The target is an actinomycete protein containing the C-terminal domain of McjB, the microcin J25-processing protein.

Its sequence is: MNRPLDAARPRLSPRRRLPARTAVAAACLLARLSPRHLRAVLSLLRRGARPATHDQALAARRDVTATSTLCAGRYCLQRSLAVVLLCRLRGTWPAWCTGVRMPPFAAHAWVEVDGRPVGEPEDVATYHVLITVPPK

The binder is a nanobody, which starts as: QVQLVESGGGLVRPGGSLRLSCAASGSIADFEQVGWYRQAPGKQRELVARILISGFKDYADSVKGRFTISRDNAKNAVYLQMNSLKPEDTAVYYCNAENFFRREGDYWGQGTQVTVSS

Co-folded model of the target and the binder:
Amino acid sequence: MNRPLDAARPRLSPRRRLPARTAVAAACLLARLSPRHLRAVLSLLRRGARPATHDQALAARRDVTATSTLCAGRYCLQRSLAVVLLCRLRGTWPAWCTGVRMPPFAAHAWVEVDGRPVGEPEDVATYHVLITVPPK
Amino acid sequence: QVQLVESGGGLVRPGGSLRLSCAASGSIADFEQVGWYRQAPGKQRELVARILISGFKDYADSVKGRFTISRDNAKNAVYLQMNSLKPEDTAVYYCNAENFFRREGDYWGQGTQVTVSS
């Protein structure tokens, strides 16, 4: 089994690490919801938040992946949810998205600012969006 | 868990029409995909048509312009209207409901036979 990448990731201060870990834990619970319920909960949580900037969303994404091996790896749904929740704790909201590529078929979850996926490969911008909860 | 039951298959002459129905035992509104696949003898199961949760309808090239997929969320039903049927459309047709991000997200019906023959 390959060794975790923990040694290569920057350490976060406790003030940044605790909120990021909290967001990851909440995201894992939210990831169990049906798509309809997830959209509804996120739409409720979005209320009162200002639109995130790209830098704010990227910083949140880096904090999430620095505190969670799960979110650094294959779990794009949990990662995207943790990023949006951490942004919300910081008073902002990026667009949360799921989508598919065809062909070859692939499903993915991410966050966007101004139509640009944050911290994602360039081809994610070409996905067909299934669900989005944008800033309001 | 959701159970899917297909109906409406049968024998039809080339150029004819059939309407397949898929009844679900529970809500299908929450699935990221609902659709129809088919499998002819000796071939792999292939996509015929699907509706994504976004509302986008995706059709196999071989059926575009001839088949129309629709759904009725209040009745928990999915339909496939098949027009201008050809012998190569002969297959067992399966209803499918699928969630992409959950491990236990795929559901399949038992299938209904469609035979297009003189």
């Amino acid at each position: 089994m390959n060794r975790p990448l923990d040694a290569a990731r920057p350490r976060l201060s406790p003030r940044r690490r605790l909120p990021a870990r909290t967001a990851v834990a909440a995201a894992c619970l939210l990831a169990r919801l049906s798509p309809r319920h997830l959209r509804a909960v996120l739409s409720l949580l979005r209320r009162g938040a200002r639109p995130a900037t790209h830098d704010q969303a990227l910083a949140a994404r880096r904090d999430v992946t620095a505190t969670s091996t799960l979110c650094a790896g294959r779990y794009c749904l949990q990662r995207s949810l943790a990023v949006v929740l951490l942004c919300r704790l910081r008073g902002t909201w990026p667009a949360w998205c799921t989508g598919v590529r065809m062909p070859p078929f692939a499903a993915h979850a991410w966050v966007e600012v101004d139509g640009r996926p944050v911290g994602e490969p360039e081809d994610v911008a070409t996905y067909h969006v299934l669900i989005t909860v944008p800033p309001k | 868990q959701v159970q899917l039951v297909e109906s409406g298959g049968g024998l039809v002459r080339p150029g004819g029409s059939l309407r397949l129905s898929c009844a679900a035992s529970g809500s299908i509104a929450d699935f990221e995909q609902v659709g129809w696949y088919r499998q002819a003898p000796g071939k792999q199961r292939e996509l015929v048509a699907r509706i994504l949760i976004s509302g986008f309808k995706d059709y196999a090239d071989s059926v575009k312009g001839r088949f129309t997929i629709s759904r009725d969320n209040a009745k928990n039903a999915v339909y496939l209207q098949m027009n201008s049927l050809k012998p190569e459309d002969t297959a067992v047709y399966y209803c499918n409901a699928e969630n992409f991000f959950r491990r236990e997200g795929d559901y399949w019906g038992q299938g209904t036979q469609v035979t297009v023959s003189s």

The target site combines a polar edge around Ser34 and Arg36, a largely hydrophobic surface including Leu77, Val100, Met102, Phe105 and Ala107, and a strand spanning His128 to Ile131. Numbering is sequential along each chain and follows no antibody scheme.

The structures and binding effects described here are computed predictions, not experimental measurements. Each trial edits the template, meaning the best design so far.

## Trial 1

Is binding preserved in the S27D/D30N/F100L variant? No, it is predicted to weaken. The salt bridge to target Arg36 moves from binder position 30 to 27, and Asn30 misses target Ser34. Binder Leu100 still touches target Phe105 and Ala107 but lacks phenylalanine's reach to Val100 and Leu130. Either loss could matter, and the starting design remains the template.

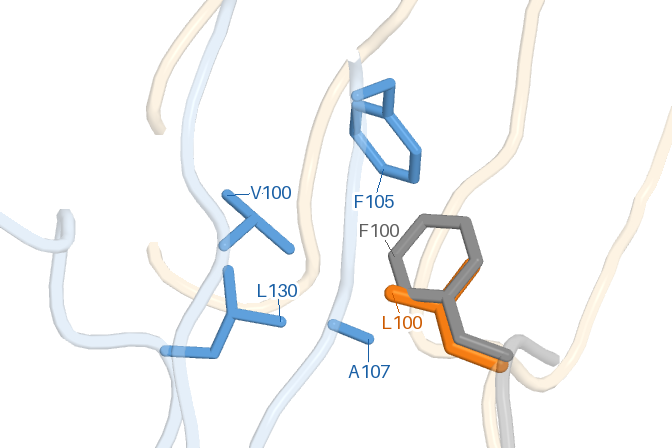
F100L is shown with the old side chain gray, the new one orange, and target Val100, Phe105, Ala107 and Leu130 blue. Dashes in these pictures mark polar contacts in a single prediction; only those that persist from model to model count as bonds in the text.

## Trial 2

Would S54Q make this binder worse or better? Worse, by prediction, so it is dropped. Binder Ser54 hydrogen-bonds to target His128, whereas glutamine bonds to the backbone of Val129. Nearby, binder Ile53 loses target Ile131 and binder Phe56 loses target His128, suggesting that the long side chain unsettles CDR2.

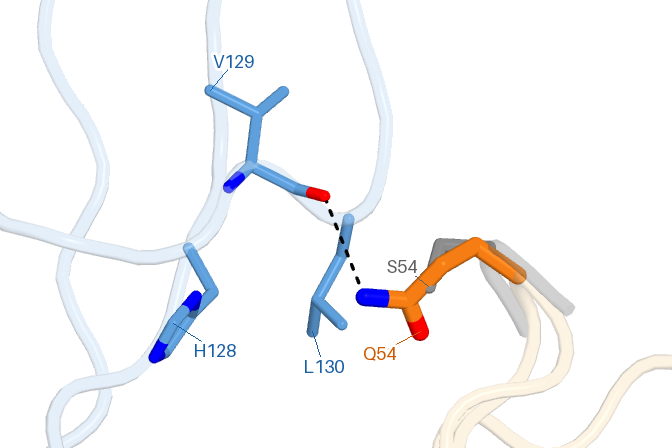
S54Q is shown beside target His128, Val129 and Leu130.

## Trial 3

Suppose you are considering ordering D30N/I53L/F56S: does it bind better or worse than the template? Far worse, the prediction says, with no reliable bound arrangement. Asparagine removes the charge facing target Arg36, leucine reshapes the side chain against Leu130 and Ile131, and serine removes the ring covering Met102 and His128. Their effects cannot be separated.

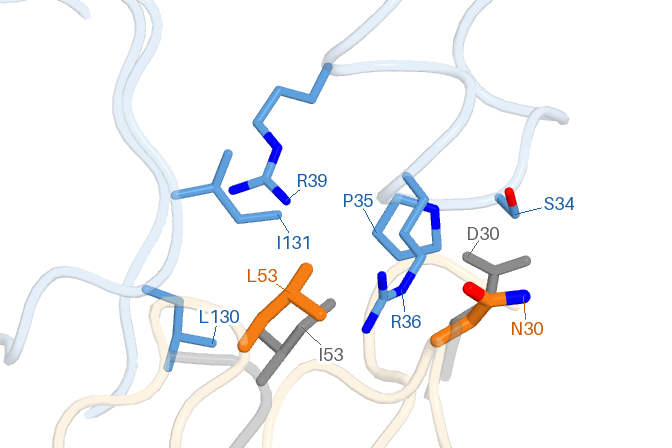
I53L and D30N appear with target Ser34, Pro35, Arg36, Leu130 and Ile131.

## Trial 4

Is there any binding benefit from F101Q? None: it is a large predicted liability, and the binder's placement becomes uncertain. Binder Phe101, in CDR3, lies against target Leu77, Thr98, Ala107, His108 and Ala109. A flexible polar amide probably cannot replace a broad ring on this mostly nonpolar patch. Since the edit stands alone, it points to Phe101 as an anchor.

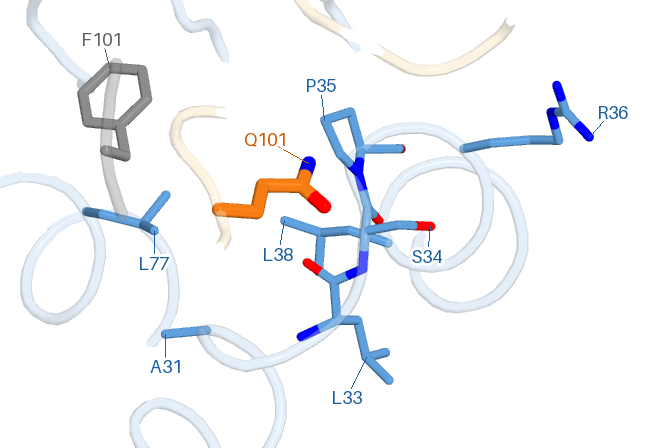
F101Q is overlaid on the template's pose, with target Ala31, Leu33, Pro35 and Leu77.

## Trial 5

How does E32D/L52F/N99R fare against the template? It fares better in the prediction and becomes the new template. In CDR2, Leu52 touches only target Leu130, while Phe52 also reaches Val100, Met102 and Phe105. Binder Arg99 makes fuller contact with target Pro35, which binder Asp32 also touches. Wider hydrophobic coverage is a plausible cause, though no edit is tested alone.

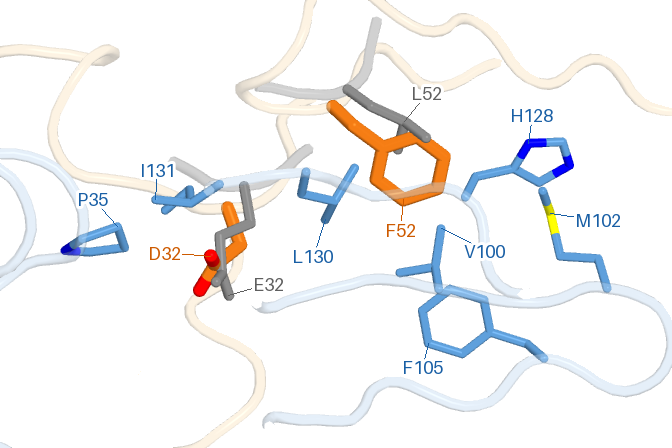
L52F and E32D appear with target Pro35, Val100, Met102, Phe105 and Leu130.

## Trial 6

Does S54N/F56E/F101I give the target a stronger partner? No, a much weaker one is predicted, without a dependable structure. Binder position 56 trades a ring for a charge beside target Met102 and His128, and the anchor at 101 becomes smaller and branched. Losing these rings may be costly, while the role of Asn54 is unknown.

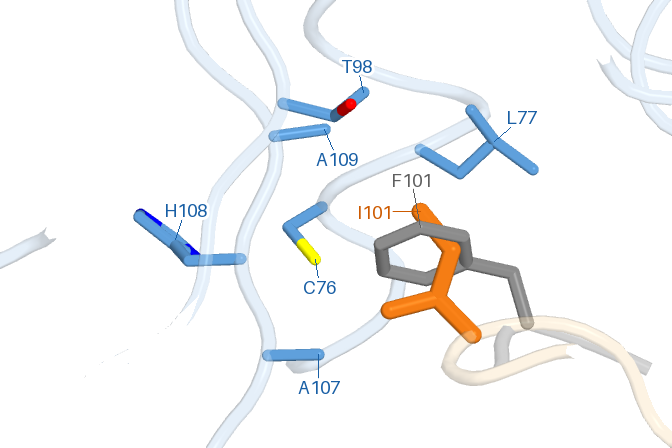
F101I is shown among target Cys76, Leu77, Thr98, Ala107, His108 and Ala109.

## Trial 7

Does binding hold up with D32T/F52Y/I53L? No, predicted binding falls sharply, and no clear docking emerges. Tyrosine adds a hydroxyl where binder Phe52 meets hydrophobic target residues, and burying an unpaired hydroxyl is generally costly. The edits facing target Pro35 and Ile131 could also be responsible.

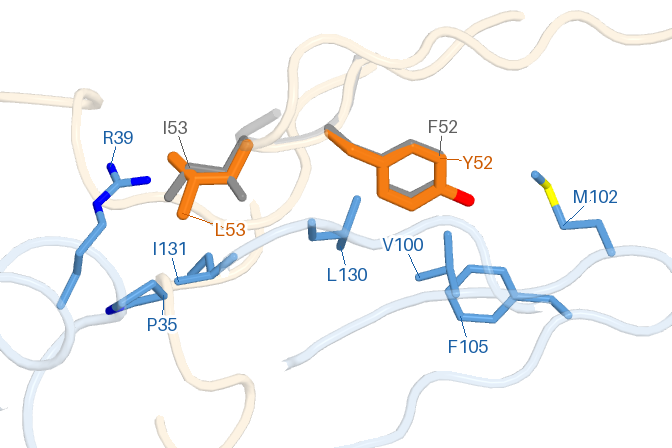
F52Y and I53L are overlaid on the template's pose, near target Val100, Met102, Phe105, Leu130 and Ile131.

## Trial 8

Would S27I/D30E/D58E help or hurt? It is predicted to hurt. In CDR1, Asp30 hydrogen-bonds to target Ser34 and forms a salt bridge with Arg36. Glutamate touches both but makes neither bond, suggesting that length matters alongside charge. Contacts at binder positions 27 and 58 are unchanged.

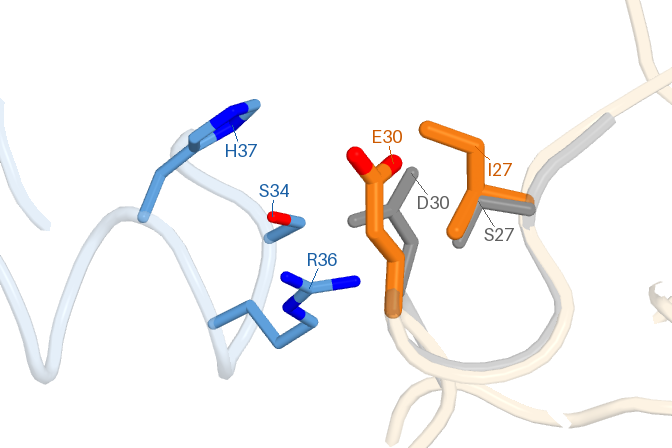
D30E and S27I appear with target Ser34, Arg36 and His37.

## Trial 9

If you ordered D30T/R50V/R99H, should you expect better or worse binding? Much worse, with the modelled complex too uncertain to read. Threonine cannot keep the salt bridge to target Arg36, and two long binder arginines, which reach target Phe105 and Pro35, give way to shorter residues. Any of these could contribute.

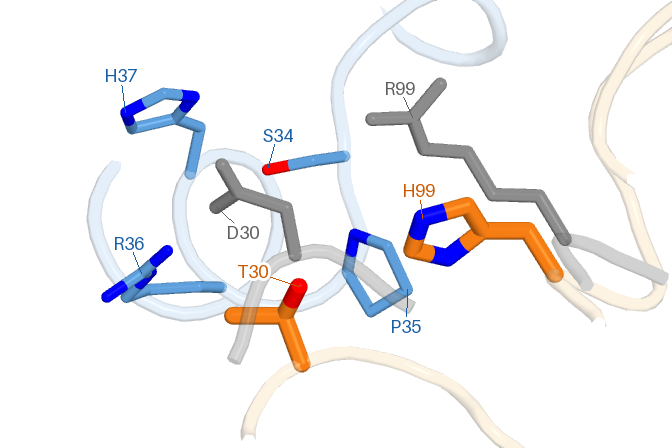
D30T and R99H appear with target Ser34, Pro35, Arg36 and His37.

## Trial 10

Is anything gained from R102Q? Yes, there is a predicted benefit, and the edit joins the template. Binder Arg102 rests against target Arg32 and hydrogen-bonds to its backbone. Glutamine bonds to the backbones of both target Arg32 and Leu33. The added bond may help, as may removing a positive charge beside another.

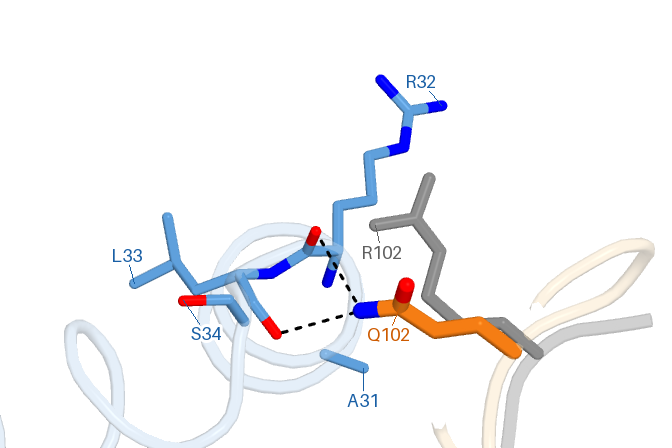
R102Q is shown beside target Ala31, Arg32, Leu33 and Ser34.

## Trial 11

How does S54N/F56L/K57L compare with the template? Its computed binding is better, so all three edits carry forward. Binder position 54 exchanges a hydrogen bond to target His128 for one to the Val129 backbone, as glutamine does, but with a shorter side chain. Binder Leu56 still touches target His128, and binder Leu57 has no lasting contact. Binder Ile53 and Phe100 both lose target Leu130, so the contacts do not clearly explain the gain.

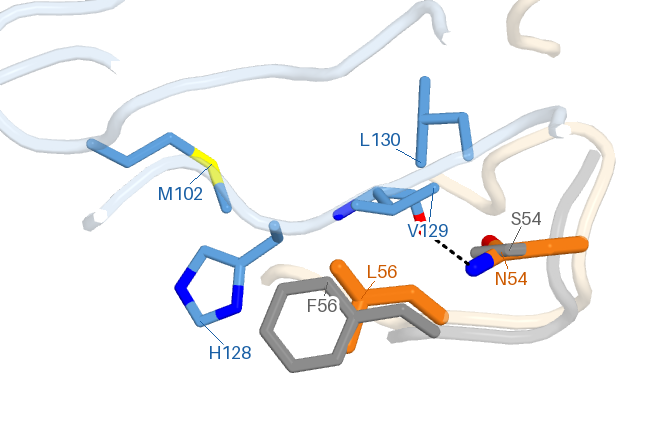
S54N and F56L appear with target Met102, His128, Val129 and Leu130.

## Trial 12

Does S27Q/A29G/F101W make a stronger partner? No, a roughly equivalent one is predicted, and the template stays. Binder Trp101 covers much the same patch as phenylalanine, exchanging target Thr98 for Ala109, so another aromatic appears tolerated. Binder Gly29 loses target Arg36, while binder Asp30 swaps its salt bridge for a bond to that arginine's backbone.

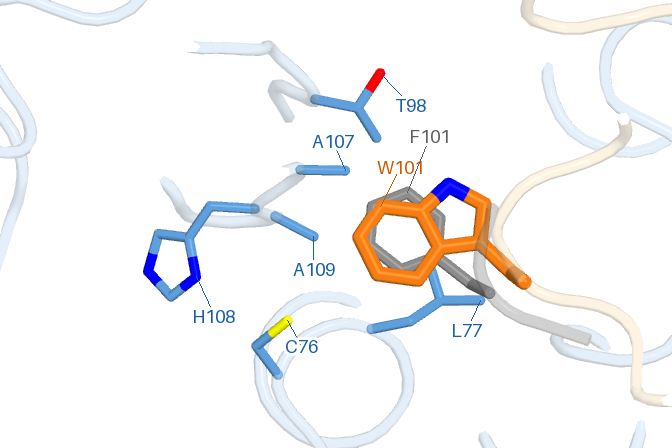
F101W is shown among target Cys76, Leu77, Thr98, Ala107, His108 and Ala109.

## Trial 13

Is binding retained with F52H/F100V/F101I? No, it is predicted to drop steeply, leaving no trustworthy placement. Three binder phenylalanines that together cover target Leu77, Val100, Met102, Phe105 and Ala107 become smaller or more polar. That probably leaves the hydrophobic surface poorly covered.

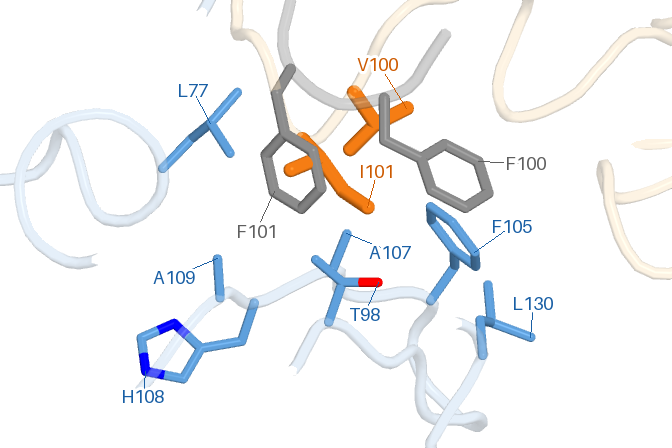
F101I and F100V appear with target Leu77, Thr98, Phe105, Ala107 and Leu130.

## Trial 14

Would A29L/L56V/D58L weaken or strengthen binding? It is expected to weaken it greatly. Binder Leu29 gains a backbone hydrogen bond with target Arg36, but CDR2 loosens: Val56 loses target His128, Leu58 only grazes target Met102, and Arg50 leaves target Phe105. These losses seem to outweigh the new bond.

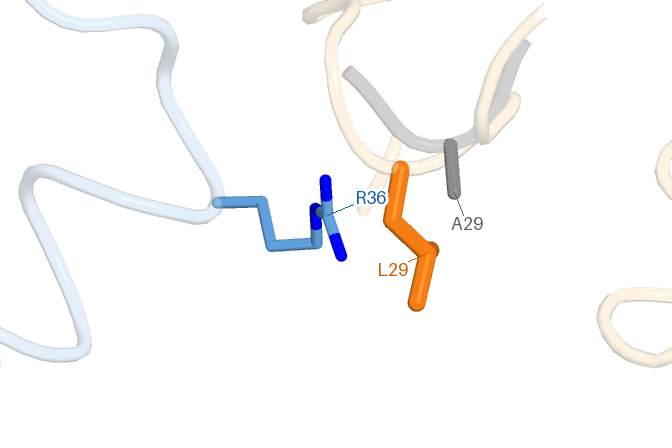
A29L is shown beside target Arg36.

## Trial 15

Before ordering D30T/F31Y/F101E, would you bet on better or worse binding? The prediction is far worse, with no settled binding mode. Glutamate puts a charge at the aromatic anchor, and threonine removes the charge paired with target Arg36. This fits the F101Q result, although the three edits are not separated.

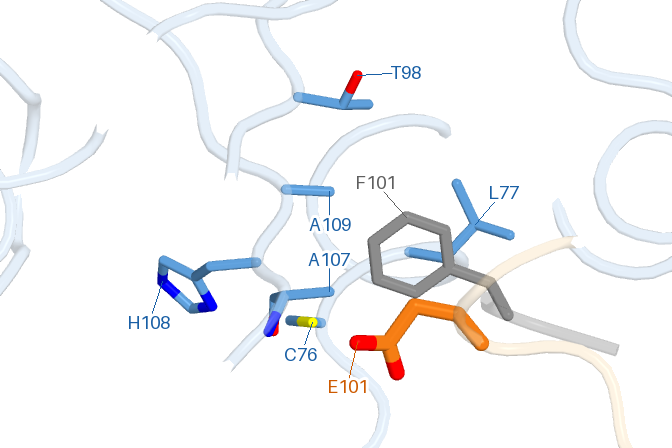
F101E is shown among target Cys76, Leu77, Thr98, Ala107, His108 and Ala109.

## What the target wants

The best design comes from trial 11. It carries E32D/L52F/S54N/F56L/K57L/N99R/R102Q and is predicted to bind far better than the start, with a confidently modelled interface.

Its sequence is: QVQLVESGGGLVRPGGSLRLSCAASGSIADFDQVGWYRQAPGKQRELVARIFINGLLDYADSVKGRFTISRDNAKNAVYLQMNSLKPEDTAVYYCNAERFFQREGDYWGQGTQVTVSS

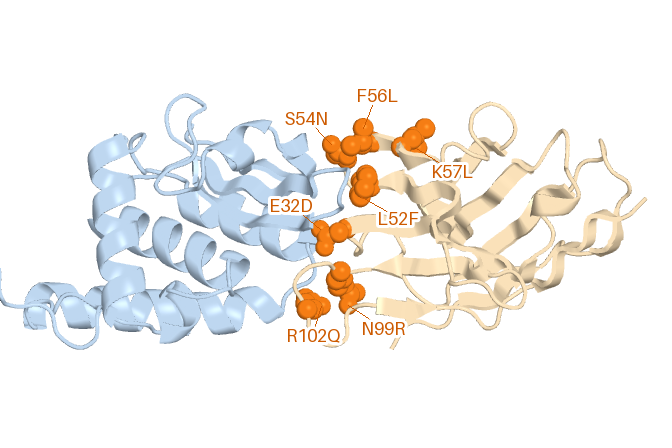
The final complex shows the target in pale blue, the binder in pale orange, and side chains changed from the start as orange spheres.

The predictions favor an aromatic core at binder positions 52, 100 and 101, covering the target's hydrophobic surface. Evidence is firmest at 101, where glutamine alone is very costly and tryptophan appears tolerated. Support for phenylalanine at 52 and 100 comes from combined edits.

Around that core, they favor polar groups of suitable length: binder Asp30 against target Ser34 and Arg36, neutral binder Gln102 against the backbone of target Arg32 and Leu33, and serine or asparagine at binder position 54. Binder Arg50, Leu56, Asp58 and Arg99 supply supporting contacts whose separate value is untested.

They argue against shrinking the core rings or replacing them with polar groups, lengthening binder position 30 to glutamate or 54 to glutamine, and giving up CDR2's contacts with target Met102, Phe105 and His128.